# Designing a nanobody against a putative cytotoxic protein from Oxalobacteraceae

How can a binder grip a surface where charged and polar side chains are mixed in among aromatic rings? Covering nonpolar groups is generally favorable, but each polar group buried along the way gives up water and needs a new partner. That is the problem posed by this site on a putative cytotoxic protein from Oxalobacteraceae, whose sequence here may be just one domain.

Target sequence: MVQIPKPVPSFLDSCDKIKVQGAQQVWASRDRNNYYTWDSLHGEIEGFDKRGRHLGAFHAQSGEQTKEAVKGRKINV

Starting nanobody (VHH): QVQLQESGGGLVQPGGSLRLSCAASGTISDDKPYGWYRQAPGKERELVASIFGPGTTVYAESVEGRFTISRDNVKNTLYLQMNSLKPEDTAMYYCRDNFRGSWGQGTQVTVSS

Nothing here has been assayed, so all structures and effects on binding are model predictions. Residues are numbered sequentially along each chain, without an antibody numbering scheme. Each variant adds one binder mutation to the template, the best design so far. The first template is the starting nanobody, which the model cannot place confidently on the target.

## K32E

If K32E went into the binder's CDR1, would the predicted complex be more or less stable? About equally stable. The charge flips from positive to negative, but neither design has a reliable pose from which to read contacts. The template stays.

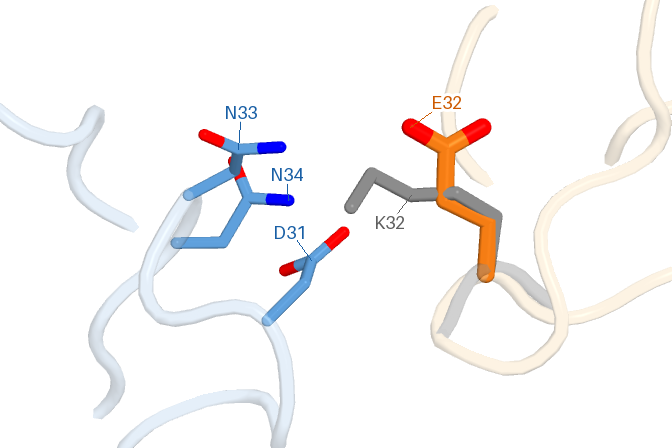
K32E near target D31, N33 and N34, with the old side chain gray, the new one orange and target residues blue. Each close-up shows one of several predicted models, with close polar atoms joined by dashes; a bond that most other predictions lack is treated as absent in the text.

## V58S

Does the V58S variant, altered in CDR2, retain less predicted affinity than the template? No, it retains about the same. A branched hydrocarbon gives way to a small hydroxyl side chain, and the placement remains uncertain. The mutation is not kept.

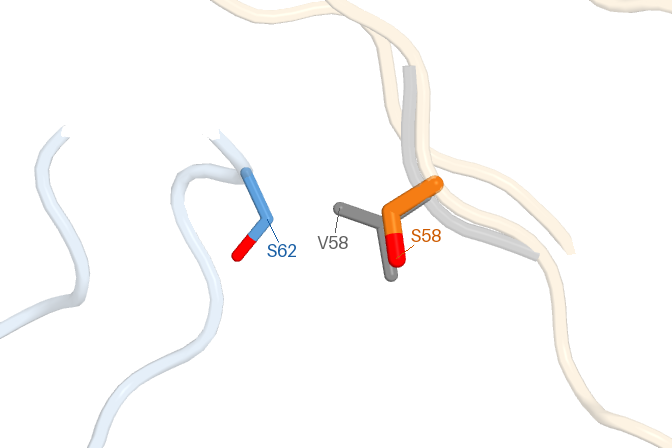
V58S near target S62, with the old binder laid onto the new pose.

## T56S

Does T56S in CDR2 sacrifice predicted binding strength? No, strength is roughly preserved. Serine keeps the hydroxyl and drops a methyl group, with no dependable pose before or after. Threonine remains.

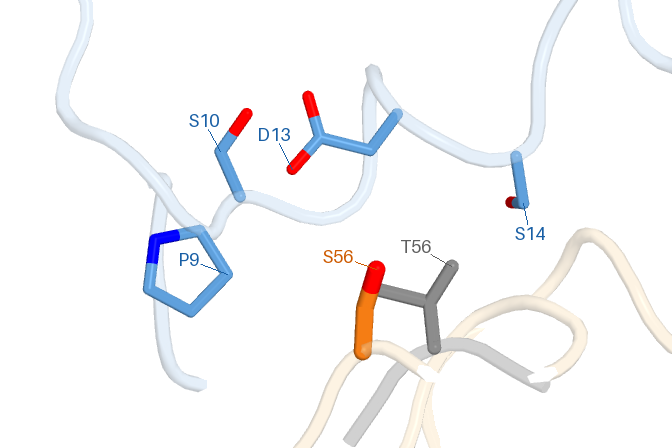
T56S with target P9, S10, D13 and S14.

## S50N

How would S50N in CDR2 change the modelled interaction? It would weaken it. The larger amide may fit less well than serine's hydroxyl, though there are no trustworthy contacts to confirm this. Serine stays.

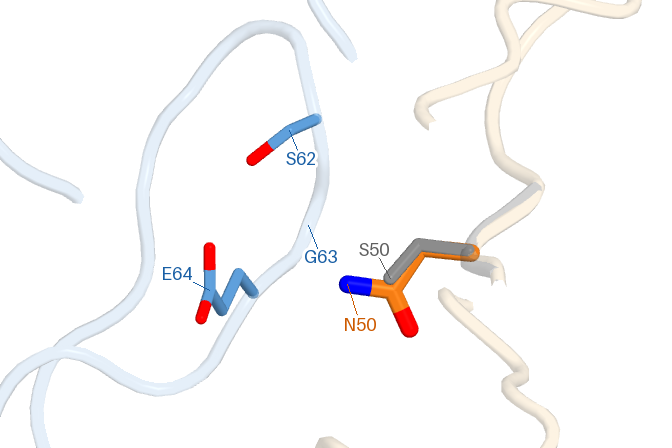
S50N beside target S62, G63 and E64, with the old binder laid onto the new pose.

## G53P

If G53P were made in CDR2, would predicted binding suffer? Yes, it would. Proline restricts a backbone that glycine leaves flexible, which may deny the loop a useful shape. Both poses are uncertain, so this is conjecture. The variant is dropped.

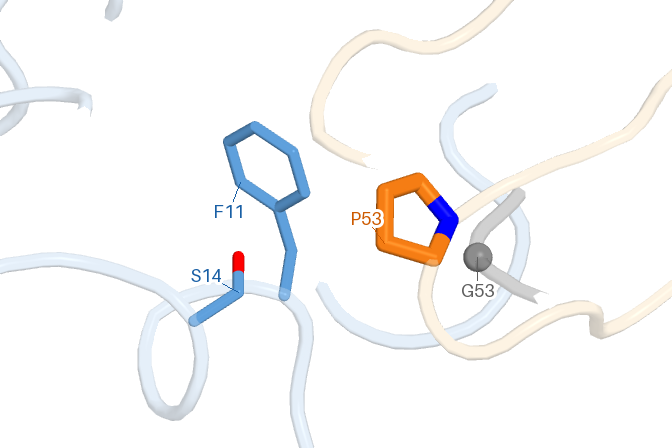
G53P near target F11 and S14, with the old binder laid onto the new pose.

## P54G

With P54G in CDR2, would the computed complex be more or less stable? About equally stable. Loosening the backbone here still yields no convincing placement, and the template is unchanged.

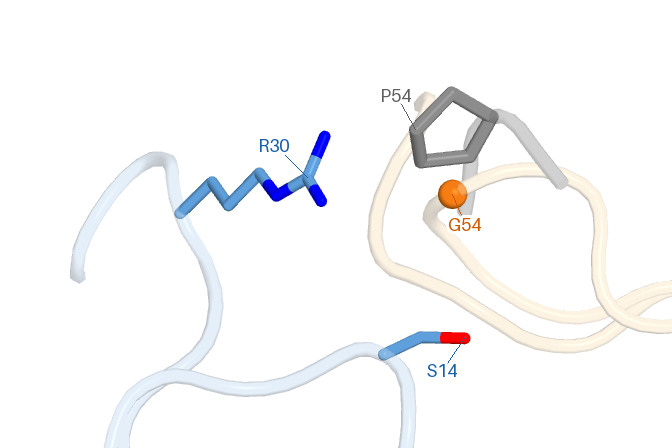
P54G with target S14 and R30.

## F99S

Does the F99S variant, altered in CDR3, retain less predicted affinity? Yes, it retains less. Losing the ring removes nonpolar surface that could be buried, although neither pose is firm enough to identify a partner. Phenylalanine stays.

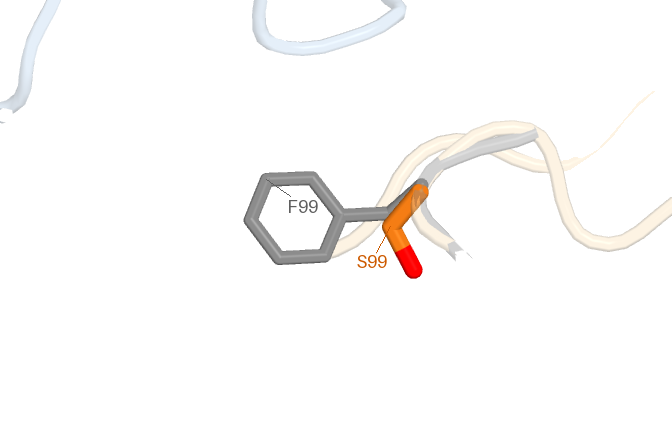
F99S with the old binder laid onto the new pose and no target residue near enough to draw.

## F52L

Does F52L in CDR2 sacrifice predicted binding strength? No, strength improves greatly. Where the phenylalanine design has no reliable pose, this one settles into place. L52 nestles against target S10, F11, Q61 and S62, and forms a backbone hydrogen bond with target S14.

Both side chains are hydrophobic, so shape is the likely difference: a smaller, flexible leucine may fit where a rigid ring cannot. This variant becomes the template.

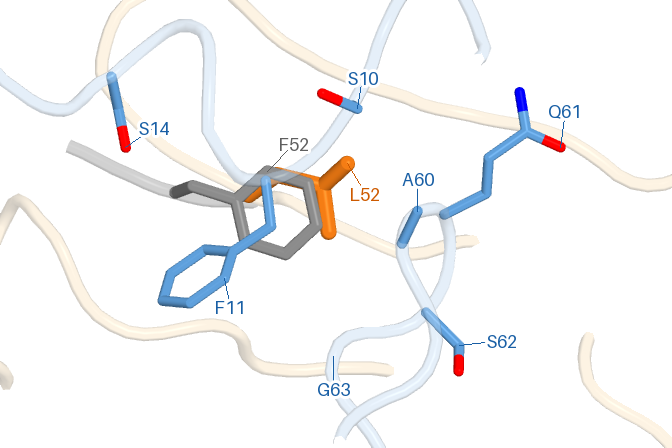
F52L among target S10, F11, S14, Q61 and S62.

## P33L

How would P33L in CDR1 change the predicted interaction? It would weaken it. Proline rests against target F11 and G63, whereas leucine touches only F11 and the binder shifts. Binder D30 and D31 gain contacts with target S14, but hydrogen bonds are lost from framework Y37 to target E64 and from binder S50 to the target's Q61 backbone.

The compact proline ring probably helps seat the binder so that these bonds can form. It is retained.

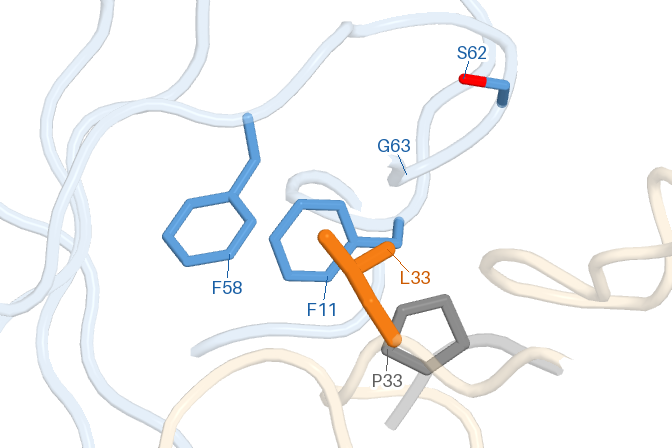
P33L with target F11, F58, S62 and G63.

## D31E

If D31E were made in CDR1, would predicted binding suffer? No, it would hold about steady. The binder's aspartate touches target S29, hydrogen-bonds to the target's R30 backbone and lies near the like-charged target D31. Glutamate keeps all of this and adds packing against target R30 and D31.

The extra reach leaves the charge repulsion unresolved, which may be why it brings no clear benefit. The template stays.

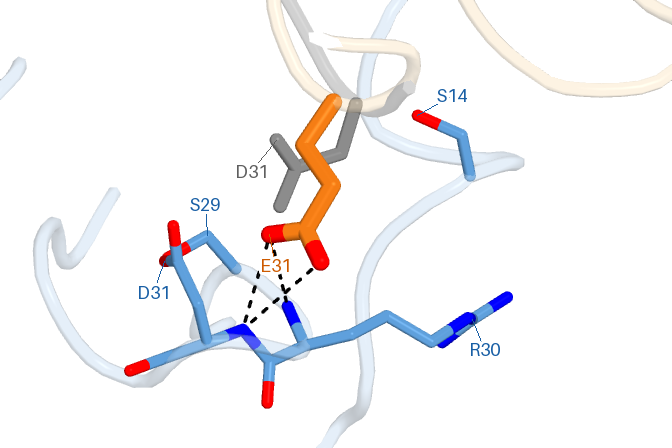
D31E beside target S14, S29, R30 and D31.

## V58T

If V58T went into CDR2, would the modelled complex be more or less stable? Much less stable. Valine leans on target Q61. Threonine instead hydrogen-bonds to that residue's backbone and touches target S62, and the pose moves. Binder D31 and K32 gain salt bridges with target R30 and D31 respectively, but binder K32 loses its hydrogen bond to target N34, and binder P33 leaves target G63.

The two side chains are similar in shape, so the hydroxyl seems to favor a poorer overall seating. V58S may have seemed harmless only because its template had no settled pose to disturb. Valine stays.

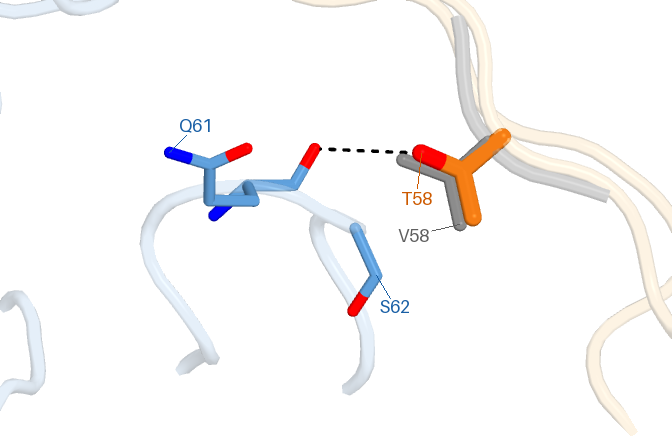
V58T near target Q61 and S62, with the old binder laid onto the new pose.

## R96D

Does the R96D variant, altered in CDR3, retain less predicted affinity than the template? Yes, far less. Arginine forms a salt bridge with target E64, and with aspartate the model can no longer place the binder reliably. Replacing an attractive charge with a shorter, repulsive one plausibly removes an anchor. Arginine is kept.

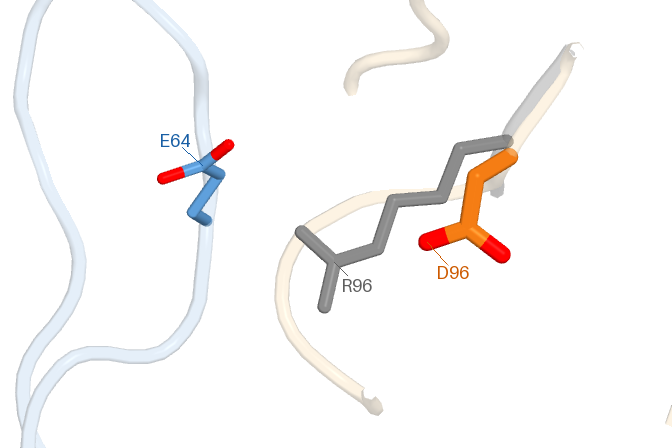
R96D near target E64, with the variant laid onto the earlier design's pose.

## K32Y

Does K32Y in CDR1 sacrifice computed binding strength? No, strength improves. Lysine hydrogen-bonds to target N34, and tyrosine keeps that link while adding another to target D31. Next door, binder D31 gains packing against target R30 and D31.

The rigid ring may present its hydroxyl well while helping the loop lie closer to the target. The new template carries F52L and K32Y.

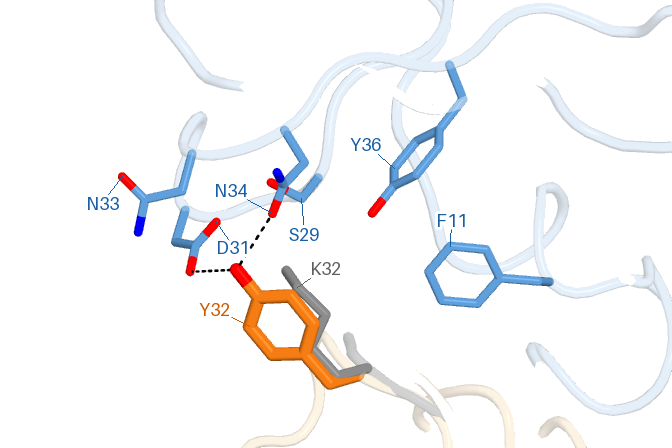
K32Y with target F11, S29, D31, N34 and Y36.

## T56I

How would T56I in CDR2 change the predicted interaction? It would strengthen it. Threonine touches target P9, while isoleucine lies against the helical target residues D13 and S14. The gain comes despite the loss of binder Y32's hydrogen bond to target D31.

Polar residues also have carbon atoms to pack against, and the larger hydrophobic side chain probably covers these well. T56I joins the template.

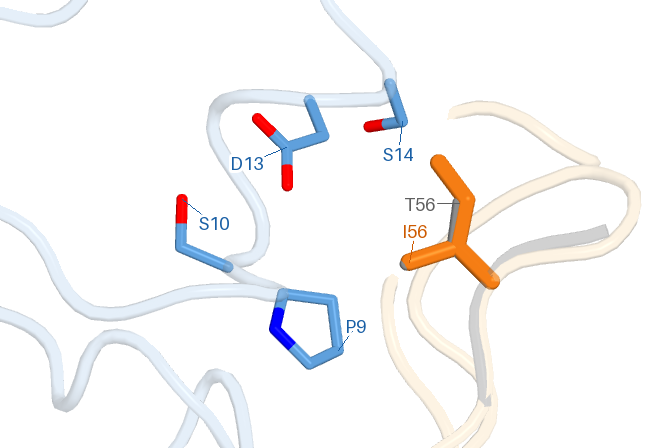
T56I with target P9, S10, D13 and S14.

## Y32H

If Y32H were made in CDR1, would predicted binding suffer? Yes, severely. Tyrosine hydrogen-bonds to target N34, but histidine makes no lasting contact with the target. Binder F99 also loses its packing against target Y36.

Histidine is aromatic and polar too, but shorter than either tyrosine or lysine, so reach may be what it lacks. Tyrosine stays.

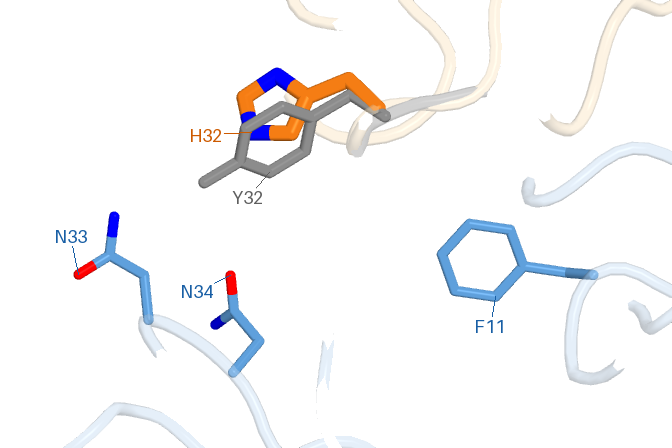
Y32H near target F11, N33 and N34.

## L52T

With L52T in CDR2, would the predicted complex be more or less stable? Much less stable. Threonine still touches target F11 and S62 and hydrogen-bonds to the target's Q61 backbone, but it gives up leucine's packing on S10 and Q61 and the backbone bond with S14. As the binder shifts, its Y32 gains hydrogen bonds to target S29 and D31, while its P33 leaves target F11 and its Y37 loses the bond to target E64.

Together with the phenylalanine result, this suggests a space suited to a medium-sized aliphatic side chain. Leucine remains.

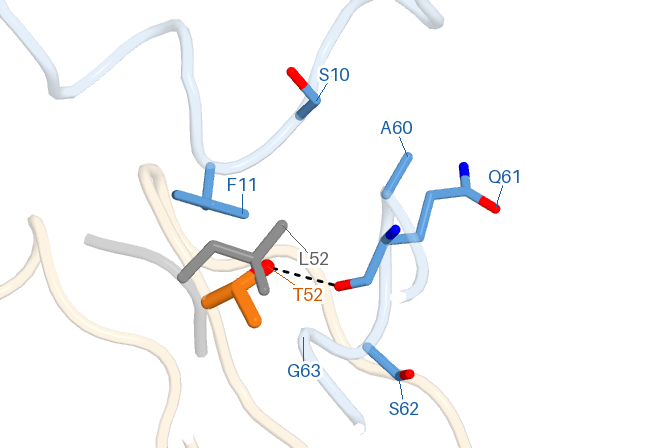
L52T among target S10, F11, Q61 and S62.

## Y32K

Does the Y32K variant, which restores the original CDR1 residue, retain less predicted affinity? Yes, it retains less. Both side chains hydrogen-bond to target N34, but with lysine, binder D31 no longer packs against target D31.

Tyrosine therefore keeps its advantage even without its own bond to target D31, perhaps by supporting the neighboring part of the loop. The template stays.

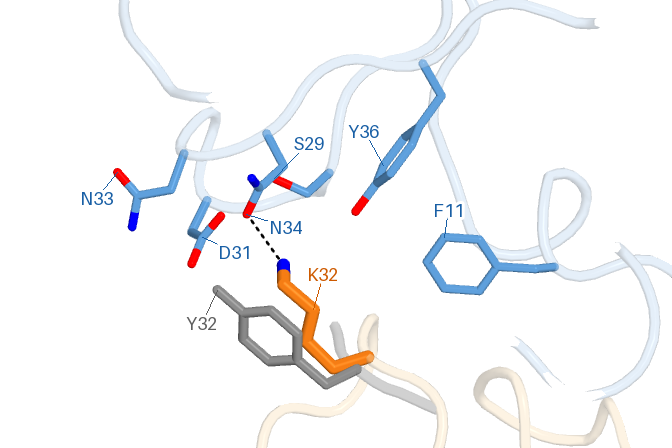
Y32K with target F11, S29, D31, N34 and Y36.

## G53D

Does G53D in CDR2 sacrifice predicted binding strength? Yes, a great deal of it. Glycine only grazes target S14, yet with aspartate there is no dependable pose at all. That faint contact explains little. Since proline also does worse here, the loop may need glycine's small size or backbone freedom. Glycine is kept.

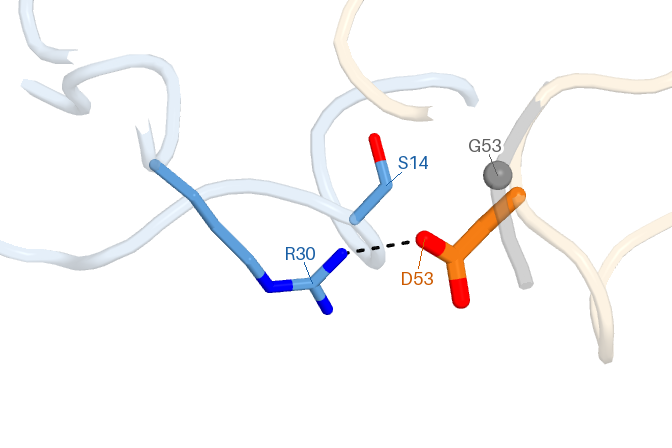
G53D near target S14 and R30.

## What this target wants from a binder

The best design carries K32Y, F52L and T56I. It is predicted to bind far better than the starting nanobody, and its interface is modelled with confidence.

Final sequence: QVQLQESGGGLVQPGGSLRLSCAASGTISDDYPYGWYRQAPGKERELVASILGPGITVYAESVEGRFTISRDNVKNTLYLQMNSLKPEDTAMYYCRDNFRGSWGQGTQVTVSS

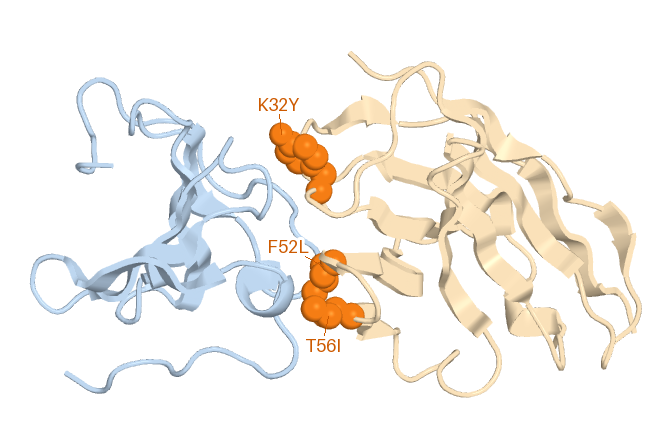
The final complex, with the target pale blue, the binder pale orange and the side chains that differ from the start as orange spheres.

The predictions favor well-fitted aliphatic side chains in CDR2: leucine at 52 against target S10, F11, Q61 and S62, isoleucine at 56 against target D13 and S14, and valine at 58 against target Q61. Threonine does worse at all three. In the same loop, they favor glycine at 53 and a small serine at 50, which hydrogen-bonds to the target's Q61 backbone.

In CDR1, they favor tyrosine at 32, reaching target N34, and proline at 33, against target F11 and G63. Position 31 accepts either acidic side chain. In CDR3, they favor the positive R96, paired with target E64, and the aromatic F99, against target Y36 and F58. Binder Y37 and N98 also contact target E64, though neither is mutated here.

The models argue against an acid at 96, proline or aspartate at 53, a bulky ring at 52 and histidine at 32. They also caution against judging a mutation by the polar bonds it adds, since each variant that gains such bonds while shifting the established pose is predicted to bind worse.